User: The target is deoxyribosyltransferase: MKIFISQPMQNKTDAEILAERERAIKAAKAKWGDDVEALESFFQGAPAEAKPLWFLGESLKVMADAGAVIVCKGWSNARGCKVEIVAAEAYKLPVFFMIGNKVYEFNE

The starting antibody Fv, numbered sequentially along each chain, is: VH: EVQLQESGPSLVKPSQTLSLTCSVTGDSVTTRLRNWIRKFPGNKLEYMGYISKKGSTSYNPSLESRISITRDTSKNQYYLQLNSVTTEDTATYFCARNQFPNPFGYWGQGTTLTVSS VL: QAVVTQESALTTSPGETVTLTCRSSTGAITEDTVVNWVQEKPDHLFTGLIGGTSERMPGVPARFSGSLIGDKAALTITGAQTEDEAIYFCALRYSNSWVFGGGTKLTVL

Here is the predicted structure of the unmutated complex.
């Protein structure tokens, strides 16, 4: 199953982003098994002077291939995460949230 | 714009069954998990149970022998039934919907039910 | 059965920072505990404030924040306003159900 990881990135180092991503992947594998695949959220070939909105657009295209969305802690203060959650709900993608080291489906 | 409205009797006698309706507007009753919560005199809240998007139910263990939560999608309503009531069931009853990230993000205005002979 | 304990009442003044706490009888509240906060204003006006310990609902003012402090959950209002006068309940998840705290009456004078 393919997952999209929605995580706050503002004011975070690459190491912090990757660590949170790895926690989310580990929790997803604990829930769904080791065949879980995290979709790439890193974009190559961005246009010169690409603005944050361009990267959000690319994230939404990647999310179209997801079977589930996992949202990391701090999302309620992250503009990109909020938009990604709205899109996921509007298109009926299952949305899960990191609480500690586990994923929770909010609507269960 | 999502709105929840509780309705039902204001007075029920001991040993009878309490039946309440939550009318939903602004979304479909099947889009999100729906809760029943009650507030006793003295400001104590008790979670009663839910009906999920798929229609599965879960109840507070203290109520499990007497409670039933159901829904009617054609009327856009869900219901609380509480059997064998006593005066200890006197409370204000609320329906509530989850709103991410809070499982009780939106609430109705409540309906007060008194159990008295 | 789990008991969730909150301060019965707190008084603050406009502009002050106030912290409400939420404690579980079954042990420490941790990162793995599902913690929610709701506000009740007069005439049974309930609204959710915070879920997942620290995540604000849409439209909740930034002055409201949720956190863990030691073995308790906390709701902090930074720069309290007179309209924040309300009763605040925390709720913790147990056995696929929820247990509410007794509620804290916050007075803003």
């Amino acid at each position: 199953m393919k997952i999209f990881i929605s995580q706050p990135m503002q004011n975070k180092t690459d190491a912090e982003i990757l660590a949170e991503r790895e926690r989310a992947i580990k929790a997803a594998k604990a829930k769904w098994g080791d065949d879980v695949e995290a979709l790439e959220s890193f974009f190559q070939g961005a246009p010169a002077e690409a603005k944050p909105l361009w990267f959000l657009g690319e994230s939404l295209k990647v999310m179209a291939d997801a079977g589930a969305v996992i949202v990391c802690k701090g999302w309620s203060n992250a503009r990109g995460c909020k938009v990604e959650i709205v899109a996921a709900e509007a298109y009926k993608l299952p949305v899960f949230f990191m609480i500690g080291n586990k994923v929770y489906e909010f609507n269960e | 714009e999502v709105q929840l409205q509780e309705s039902g009797p204001s007075l029920v006698k001991p040993s009878q069954t309490l039946s309440l309706t939550c009318s939903v507007t602004g979304d479909s009753v099947t889009t999100r998990l729906r809760n029943w919560i009650r507030k006793f005199p003295g400001n104590k809240l008790e979670y009663m149970g839910y009906i999920s998007k798929k229609g599965s139910t879960s109840y507070n263990p203290s109520l499990e022998s007497r409670i039933s939560i159901t829904r009617d999608t054609s009327k856009n309503q869900y219901y609380l039934q509480l059997n064998s009531v006593t005066t200890e069931d006197t409370a204000t009853y609320f329906c509530a919907r989850n709103q991410f990230p809070n499982p009780f993000g939106y609430w109705g205005q409540g309906t007060t039910l008194t159990v008295s002979s | 059965q789990a008991v969730v304990t909150q301060e019965s009442a707190l008084t603050t003044s406009p502009g002050e920072t106030v912290t409400l706490t939420c404690r579980s009888s079954t042990g420490a509240i941790t990162e793995d505990t599902v913690v929610n906060w709701v506000q009740e204003k007069p005439d049974h006006l309930f609204t959710g404030l915070i879920g997942g310990t620290s995540e604000r609902m849409p439209g909740v003012p930034a002055r409201f924040s949720g956190s863990l402090i030691g073995d308790k959950a906390a709701l902090t209002i930074t720069g309290a306003q007179t309209e924040d006068e309300a009763i605040y309940f925390c709720a913790l998840r147990y056995s696929n159900s929820w247990v509410f705290g007794g509620g804290t009456k916050l007075t803003v004078l």

All structures and binding effects here are computed predictions rather than measurements. What does VL E55D do?

Model: The modelled interface deteriorates sharply. VL E55, in CDR-L2, lies against the target loop G74, W75 and S76, hydrogen bonding to the backbone of G74 and S76 and to the S76 side chain. With aspartate, the antibody has no reliable predicted placement. The charge is unchanged, so the likely problem is reach: aspartate is one methylene shorter.

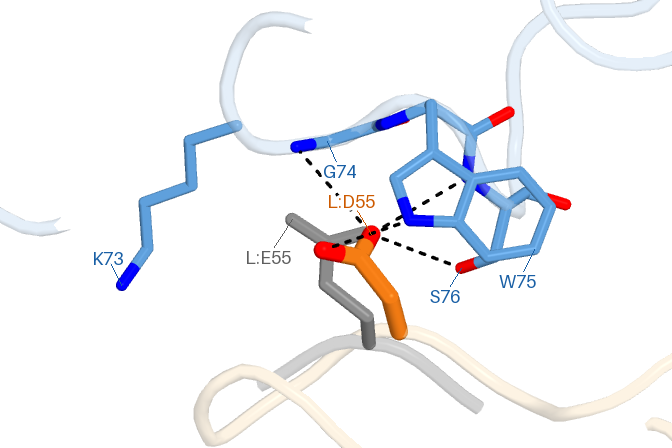
VL E55D beside target K73, G74, W75 and S76, with the old side chain gray, the new one orange and target residues blue. Throughout, dashed lines are the polar contacts of just the one model drawn; some don't hold up in repeat predictions, and the text doesn't count them.

User: What about VL D32T?

Model: The modelled interface deteriorates. In CDR-L1, VL D32 hydrogen bonds to the backbone of target N101, whereas threonine only grazes target I99. Its hydroxyl apparently cannot stand in for the carboxylate, and the starting design remains the current lead.

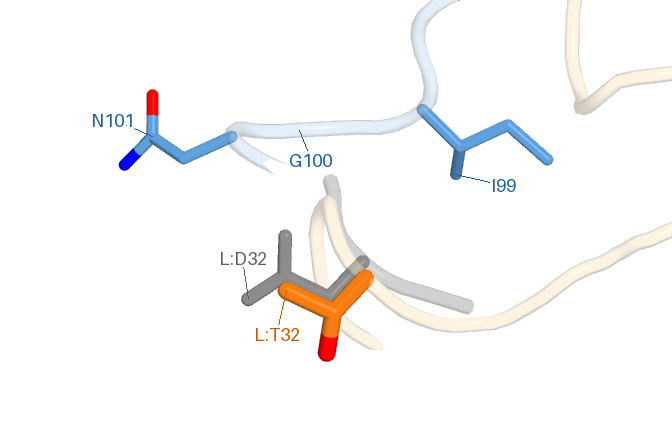
VL D32T with target I99, G100 and N101.

User: How does VH T31S + VL S54D fare?

Model: The modelled interface is essentially unchanged, so this mutant is set aside. VH position 31, in CDR-H1, makes no lasting target contact with either side chain. In CDR-L2, VL S54 only brushes target K73 and S76, while aspartate forms a salt bridge with K73. Elsewhere, VL R93 gains a hydrogen bond to target Y104, and VH N98 stops packing against target F106. The gains and the loss may offset each other.

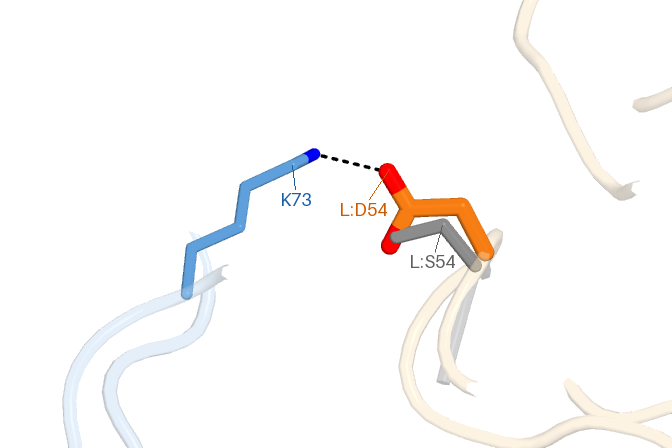
VL S54D with target K73.

User: And VH N98E + VL E55A?

Model: This pair makes the modelled interface deteriorate severely, leaving no dependable binding pose. VH N98, in CDR-H3, originally rests against target F106 and hydrogen bonds to target N107. Glutamate adds length and charge there, while alanine removes the VL carboxylate that holds target G74 and S76. Either substitution could be responsible.

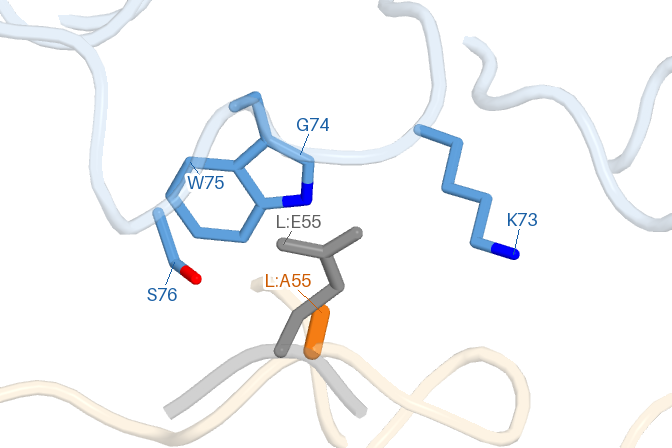
VL E55A beside target K73, G74, W75 and S76.

User: What happens with VH L33Y + VL E55L?

Model: The modelled interface deteriorates greatly, and the mutant cannot be placed with confidence. VH L33, in CDR-H1, has only a glancing contact with target E108 before the larger tyrosine replaces it. Leucine at VL position 55 cannot make glutamate's side-chain hydrogen bonds. That is a plausible cause, although the tyrosine may contribute.

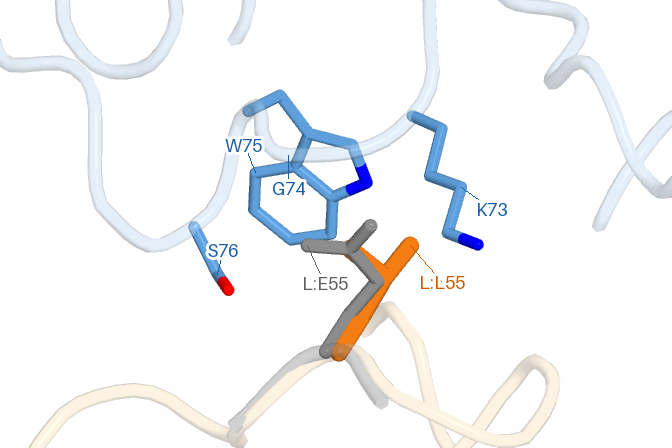
VL E55L laid onto the earlier design's pose, with target K73, G74, W75 and S76.

User: What does VH N102M + VL E55M give?

Model: A large deterioration of the modelled interface, with no trustworthy pose. VH N102, in CDR-H3, only skims target F106 in the current lead. Methionine has roughly the reach of VL E55 but lacks its carboxylate, which suggests that length alone is insufficient there. The accompanying VH substitution keeps that inference tentative.

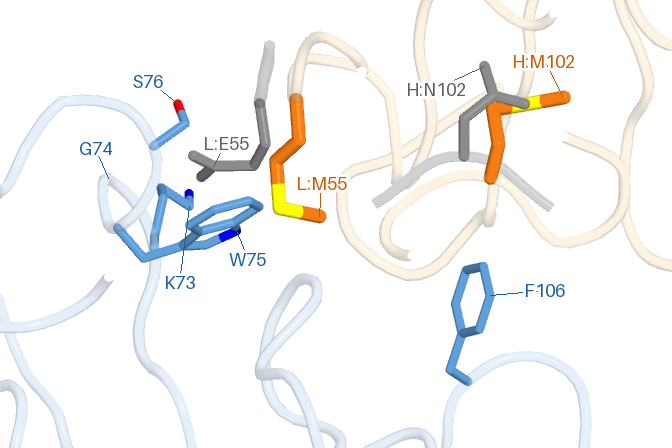
VL E55M + VH N102M with target K73, G74, W75, S76 and F106.

User: How about VH F100R + VL E55D?

Model: The modelled interface deteriorates steeply, and no convincing pose emerges. VH F100, in CDR-H3, sits against a hydrophobic patch of target W75, I85, F97 and F106, where a charged arginine would seem ill suited. However, VL E55D is already very damaging alone, so this mutant says little about the arginine.

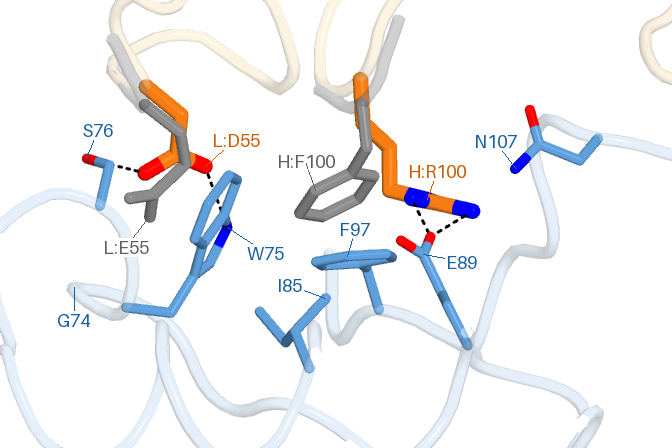
VH F100R + VL E55D with target G74, W75, S76, I85, E89, F97 and N107.

User: What is the effect of VH Q99Y?

Model: The modelled interface stays about the same. VH Q99, in CDR-H3, scarcely reaches target F106, and tyrosine finds no persistent contact. The added ring seems to have nothing to pack against, and it is not kept.

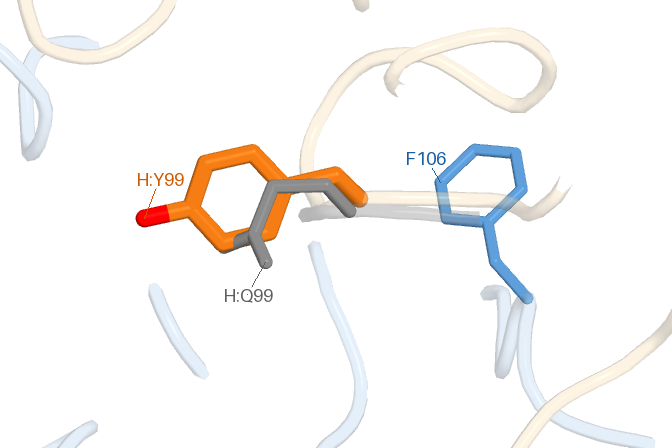
VH Q99Y with target F106.

User: And VL S54D by itself?

Model: The modelled interface improves, and this mutant becomes the current lead. Aspartate replaces serine's faint contacts with a salt bridge to the positively charged target K73. Elsewhere, VH L33 now packs against target N107 and hydrogen bonds to it through its own backbone, and VH F100 gains contact with target E89. The benefit may come from these changes together. The contacts do not make clear why including VH T31S erases it.

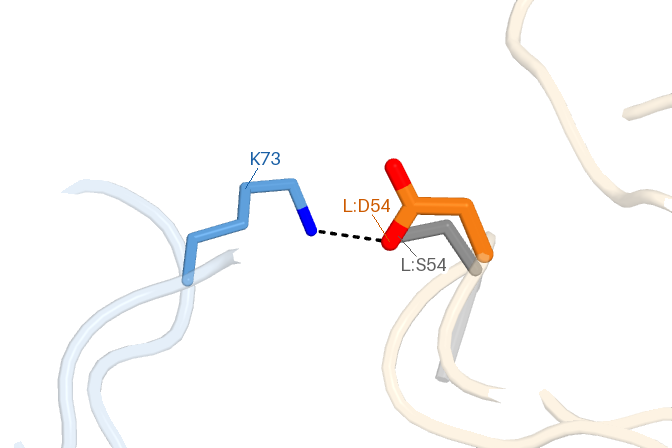
VL S54D beside target K73.

User: From that lead, what does VH F100Y + VL R93K do?

Model: The modelled interface improves greatly, and both substitutions join VL S54D in the current lead. VH Y100 keeps the ring's packing against target W75, I85, E89, F97 and F106, loses contact with target V95, and adds hydrogen bonds to target E89 and N107. Tyrosine plausibly suits a hydrophobic patch with polar groups at its edge.

In CDR-L3, VL K93 lies against target Y104, as arginine does. VH R32 and VH L33 gain packing with target N107 and E108, respectively, while VL V34 loses it with target I99 and VL E55 with target W75. The tyrosine offers the more visible explanation, but neither substitution is tested alone.

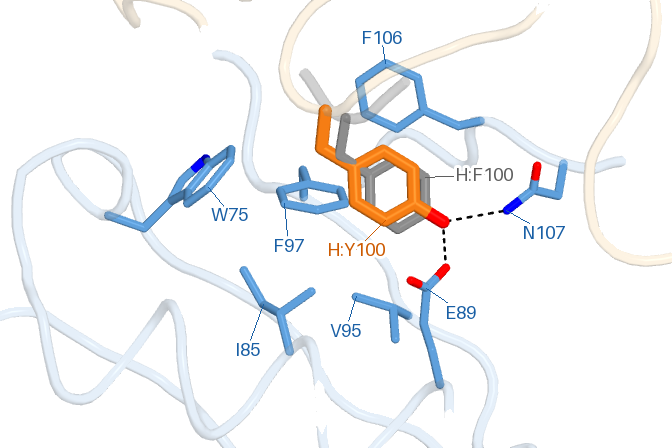
VH F100Y among target W75, I85, E89, V95, F97, F106 and N107.

User: What about VH K53Y + VH Y100R?

Model: The modelled interface deteriorates markedly. In CDR-H2, VH Y53 preserves lysine's packing and backbone hydrogen bond with target N107 and adds a hydrogen bond to target E105. VH R100 forms a salt bridge with target E89 and still meets target F97 and F106, but gives up packing against target W75 and I85 and the hydrogen bond to N107. Contacts elsewhere shift in both directions. The new polar contacts may not repay the lost aromatic packing, though the two substitutions' effects cannot be separated.

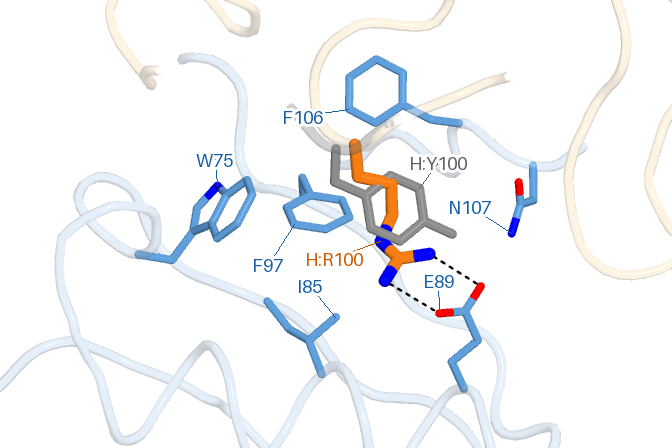
VH Y100R among target W75, I85, E89, F97, F106 and N107.

User: How does VL D54G compare?

Model: The modelled interface holds roughly steady. Glycine loses the salt bridge to target K73 and makes no stable contact in its place. That bridge therefore appears dispensable in this background, perhaps because other contacts now suffice. The current lead keeps VL D54.

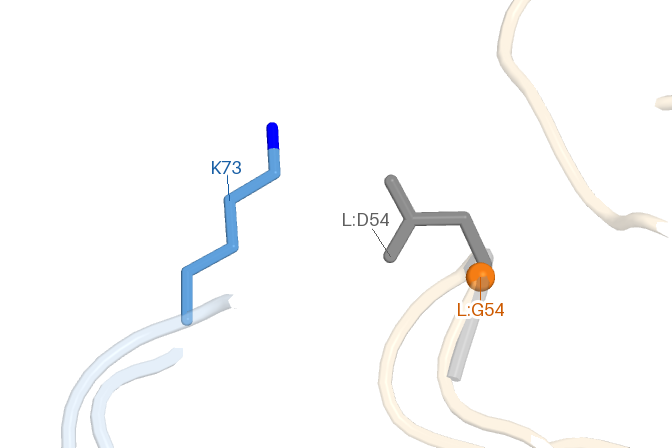
VL D54G with target K73.

User: And VH N102L?

Model: With leucine, the modelled interface deteriorates. Both side chains only brush target F106. Elsewhere, VH R32 loses packing with target N107, but other contacts appear, including a hydrogen bond from VH N98 to the target F106 backbone and packing between VL V34 and target I99. The contacts do not explain this result.

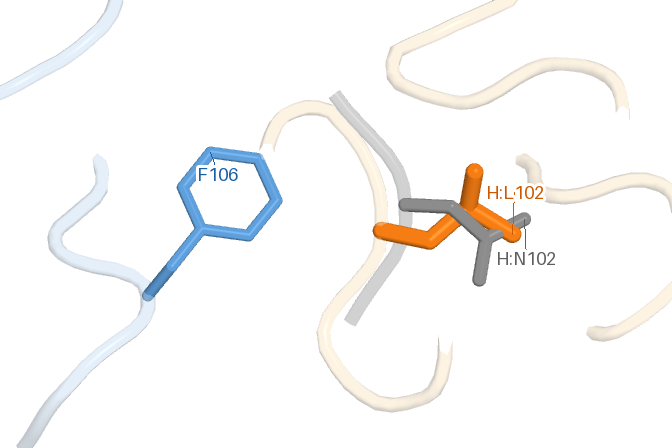
VH N102L with target F106.

User: What comes of VH N98T + VL D32Y?

Model: The modelled interface deteriorates substantially. VH T98 retains asparagine's contacts with target F106 and N107. VL Y32 lies against target G100 and N101 but loses the hydrogen bond to the N101 backbone. Farther away, VH Y100 loses its hydrogen bond to target E89, and VH L33 and Y50 lose contacts with target E108. As with VL D32T, losing the aspartate may matter, but the VH substitution could also disturb its neighbours.

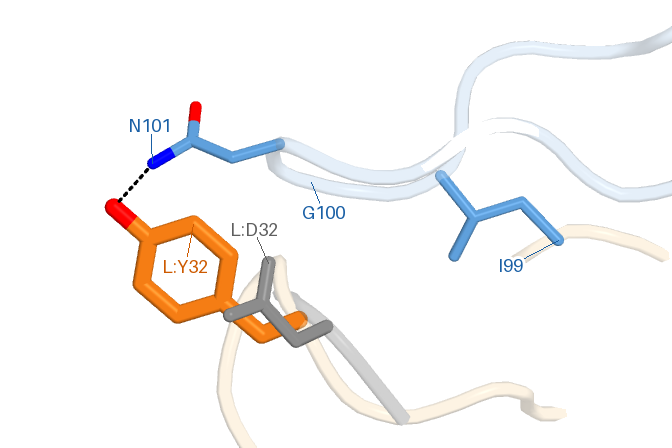
VL D32Y with target I99, G100 and N101.

User: How does VH L33Y + VL D32T turn out?

Model: Here the modelled interface deteriorates sharply. In the current lead, VH L33 packs along target F106, N107 and E108, with its backbone hydrogen bonded to N107. Tyrosine instead hydrogen bonds to target E105 and packs against E105 and N107. VH K53 gains a salt bridge to target E105, among other new contacts, but VH Y50 and S52 lose their hydrogen bonds to target E108. The larger ring may be rearranging the grip on the target's C-terminus. Meanwhile VL D32T, already unfavorable alone, again forfeits the bond to target N101.

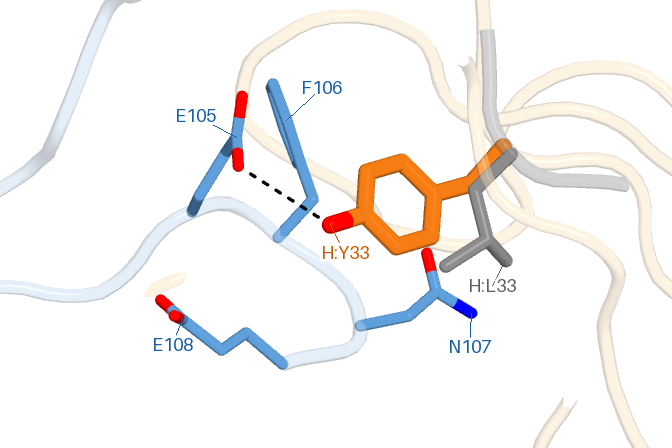
VH L33Y with target E105, F106, N107 and E108.

User: What does VL E55F do?

Model: The modelled interface deteriorates drastically, with no reliable placement of the antibody. Phenylalanine adds bulk and cannot reproduce the hydrogen bonds to target G74 and S76. Even this improved lead appears to depend on the glutamate.

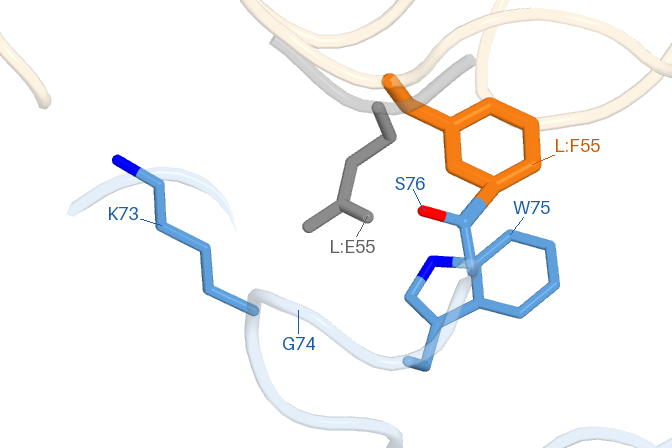
VL E55F beside target K73, G74, W75 and S76.

User: And VH Y100M + VL E55I?

Model: The modelled interface deteriorates heavily, and the pose is too uncertain to assign new contacts. Methionine lacks the ring and hydroxyl of VH Y100, while isoleucine lacks the carboxylate of VL E55. The result fits the other VL E55 mutants, so the cost of methionine itself is unknown.

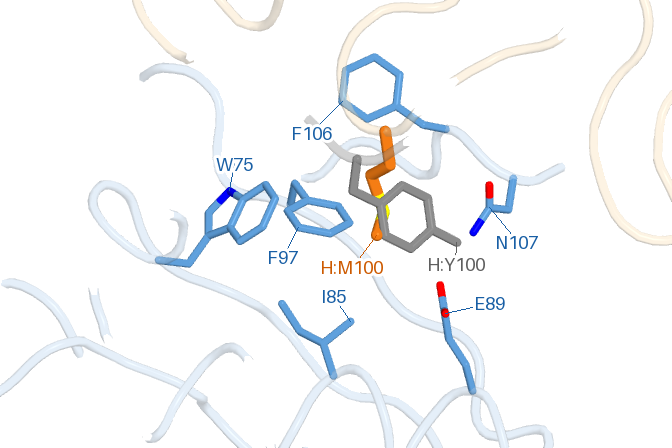
VH Y100M among target W75, I85, E89, F97, F106 and N107.

User: Which design is best overall, and what does this target want from a binder?

Model: The best carries VH F100Y + VL S54D + VL R93K. Its interface is confidently predicted and greatly improved over the start: VH: EVQLQESGPSLVKPSQTLSLTCSVTGDSVTTRLRNWIRKFPGNKLEYMGYISKKGSTSYNPSLESRISITRDTSKNQYYLQLNSVTTEDTATYFCARNQYPNPFGYWGQGTTLTVSS VL: QAVVTQESALTTSPGETVTLTCRSSTGAITEDTVVNWVQEKPDHLFTGLIGGTDERMPGVPARFSGSLIGDKAALTITGAQTEDEAIYFCALKYSNSWVFGGGTKLTVL

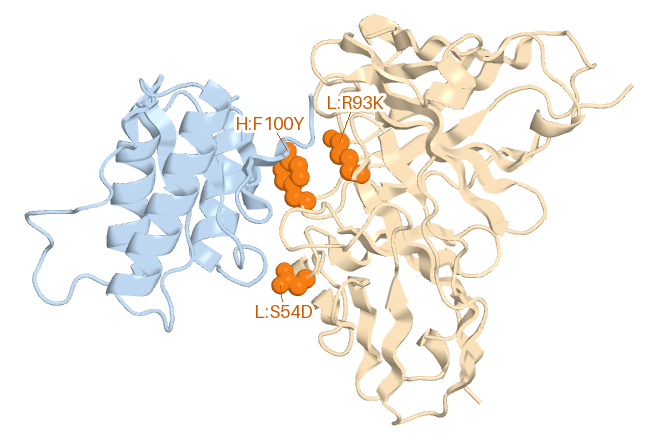
The final complex, with the target pale blue, the binder pale orange and side chains that differ from the start as orange spheres.

The predictions most clearly favor glutamate at VL position 55, apparently for both its reach and its hydrogen bonds to target G74 and S76. At VH position 100 they favor an aromatic ring against target W75, I85, F97 and F106. The best version is tyrosine, which also bonds to target E89 and N107, in combination with VL K93 against target Y104.

They also favor keeping VL D32 for the target N101 backbone, and VH N102 despite its faint contact. The best design holds the target's C-terminal residues with VH L33, VH N98 and CDR-H2, and pairs VH R32 with target E89. Aspartate at VL position 54 can help opposite target K73 but appears optional.

The predictions argue against shortening VL E55 or making it hydrophobic and, less certainly, against arginine at VH position 100 or tyrosine at VH position 33. A new salt bridge is no assurance of better predicted binding when established packing and hydrogen bonds are lost along with it.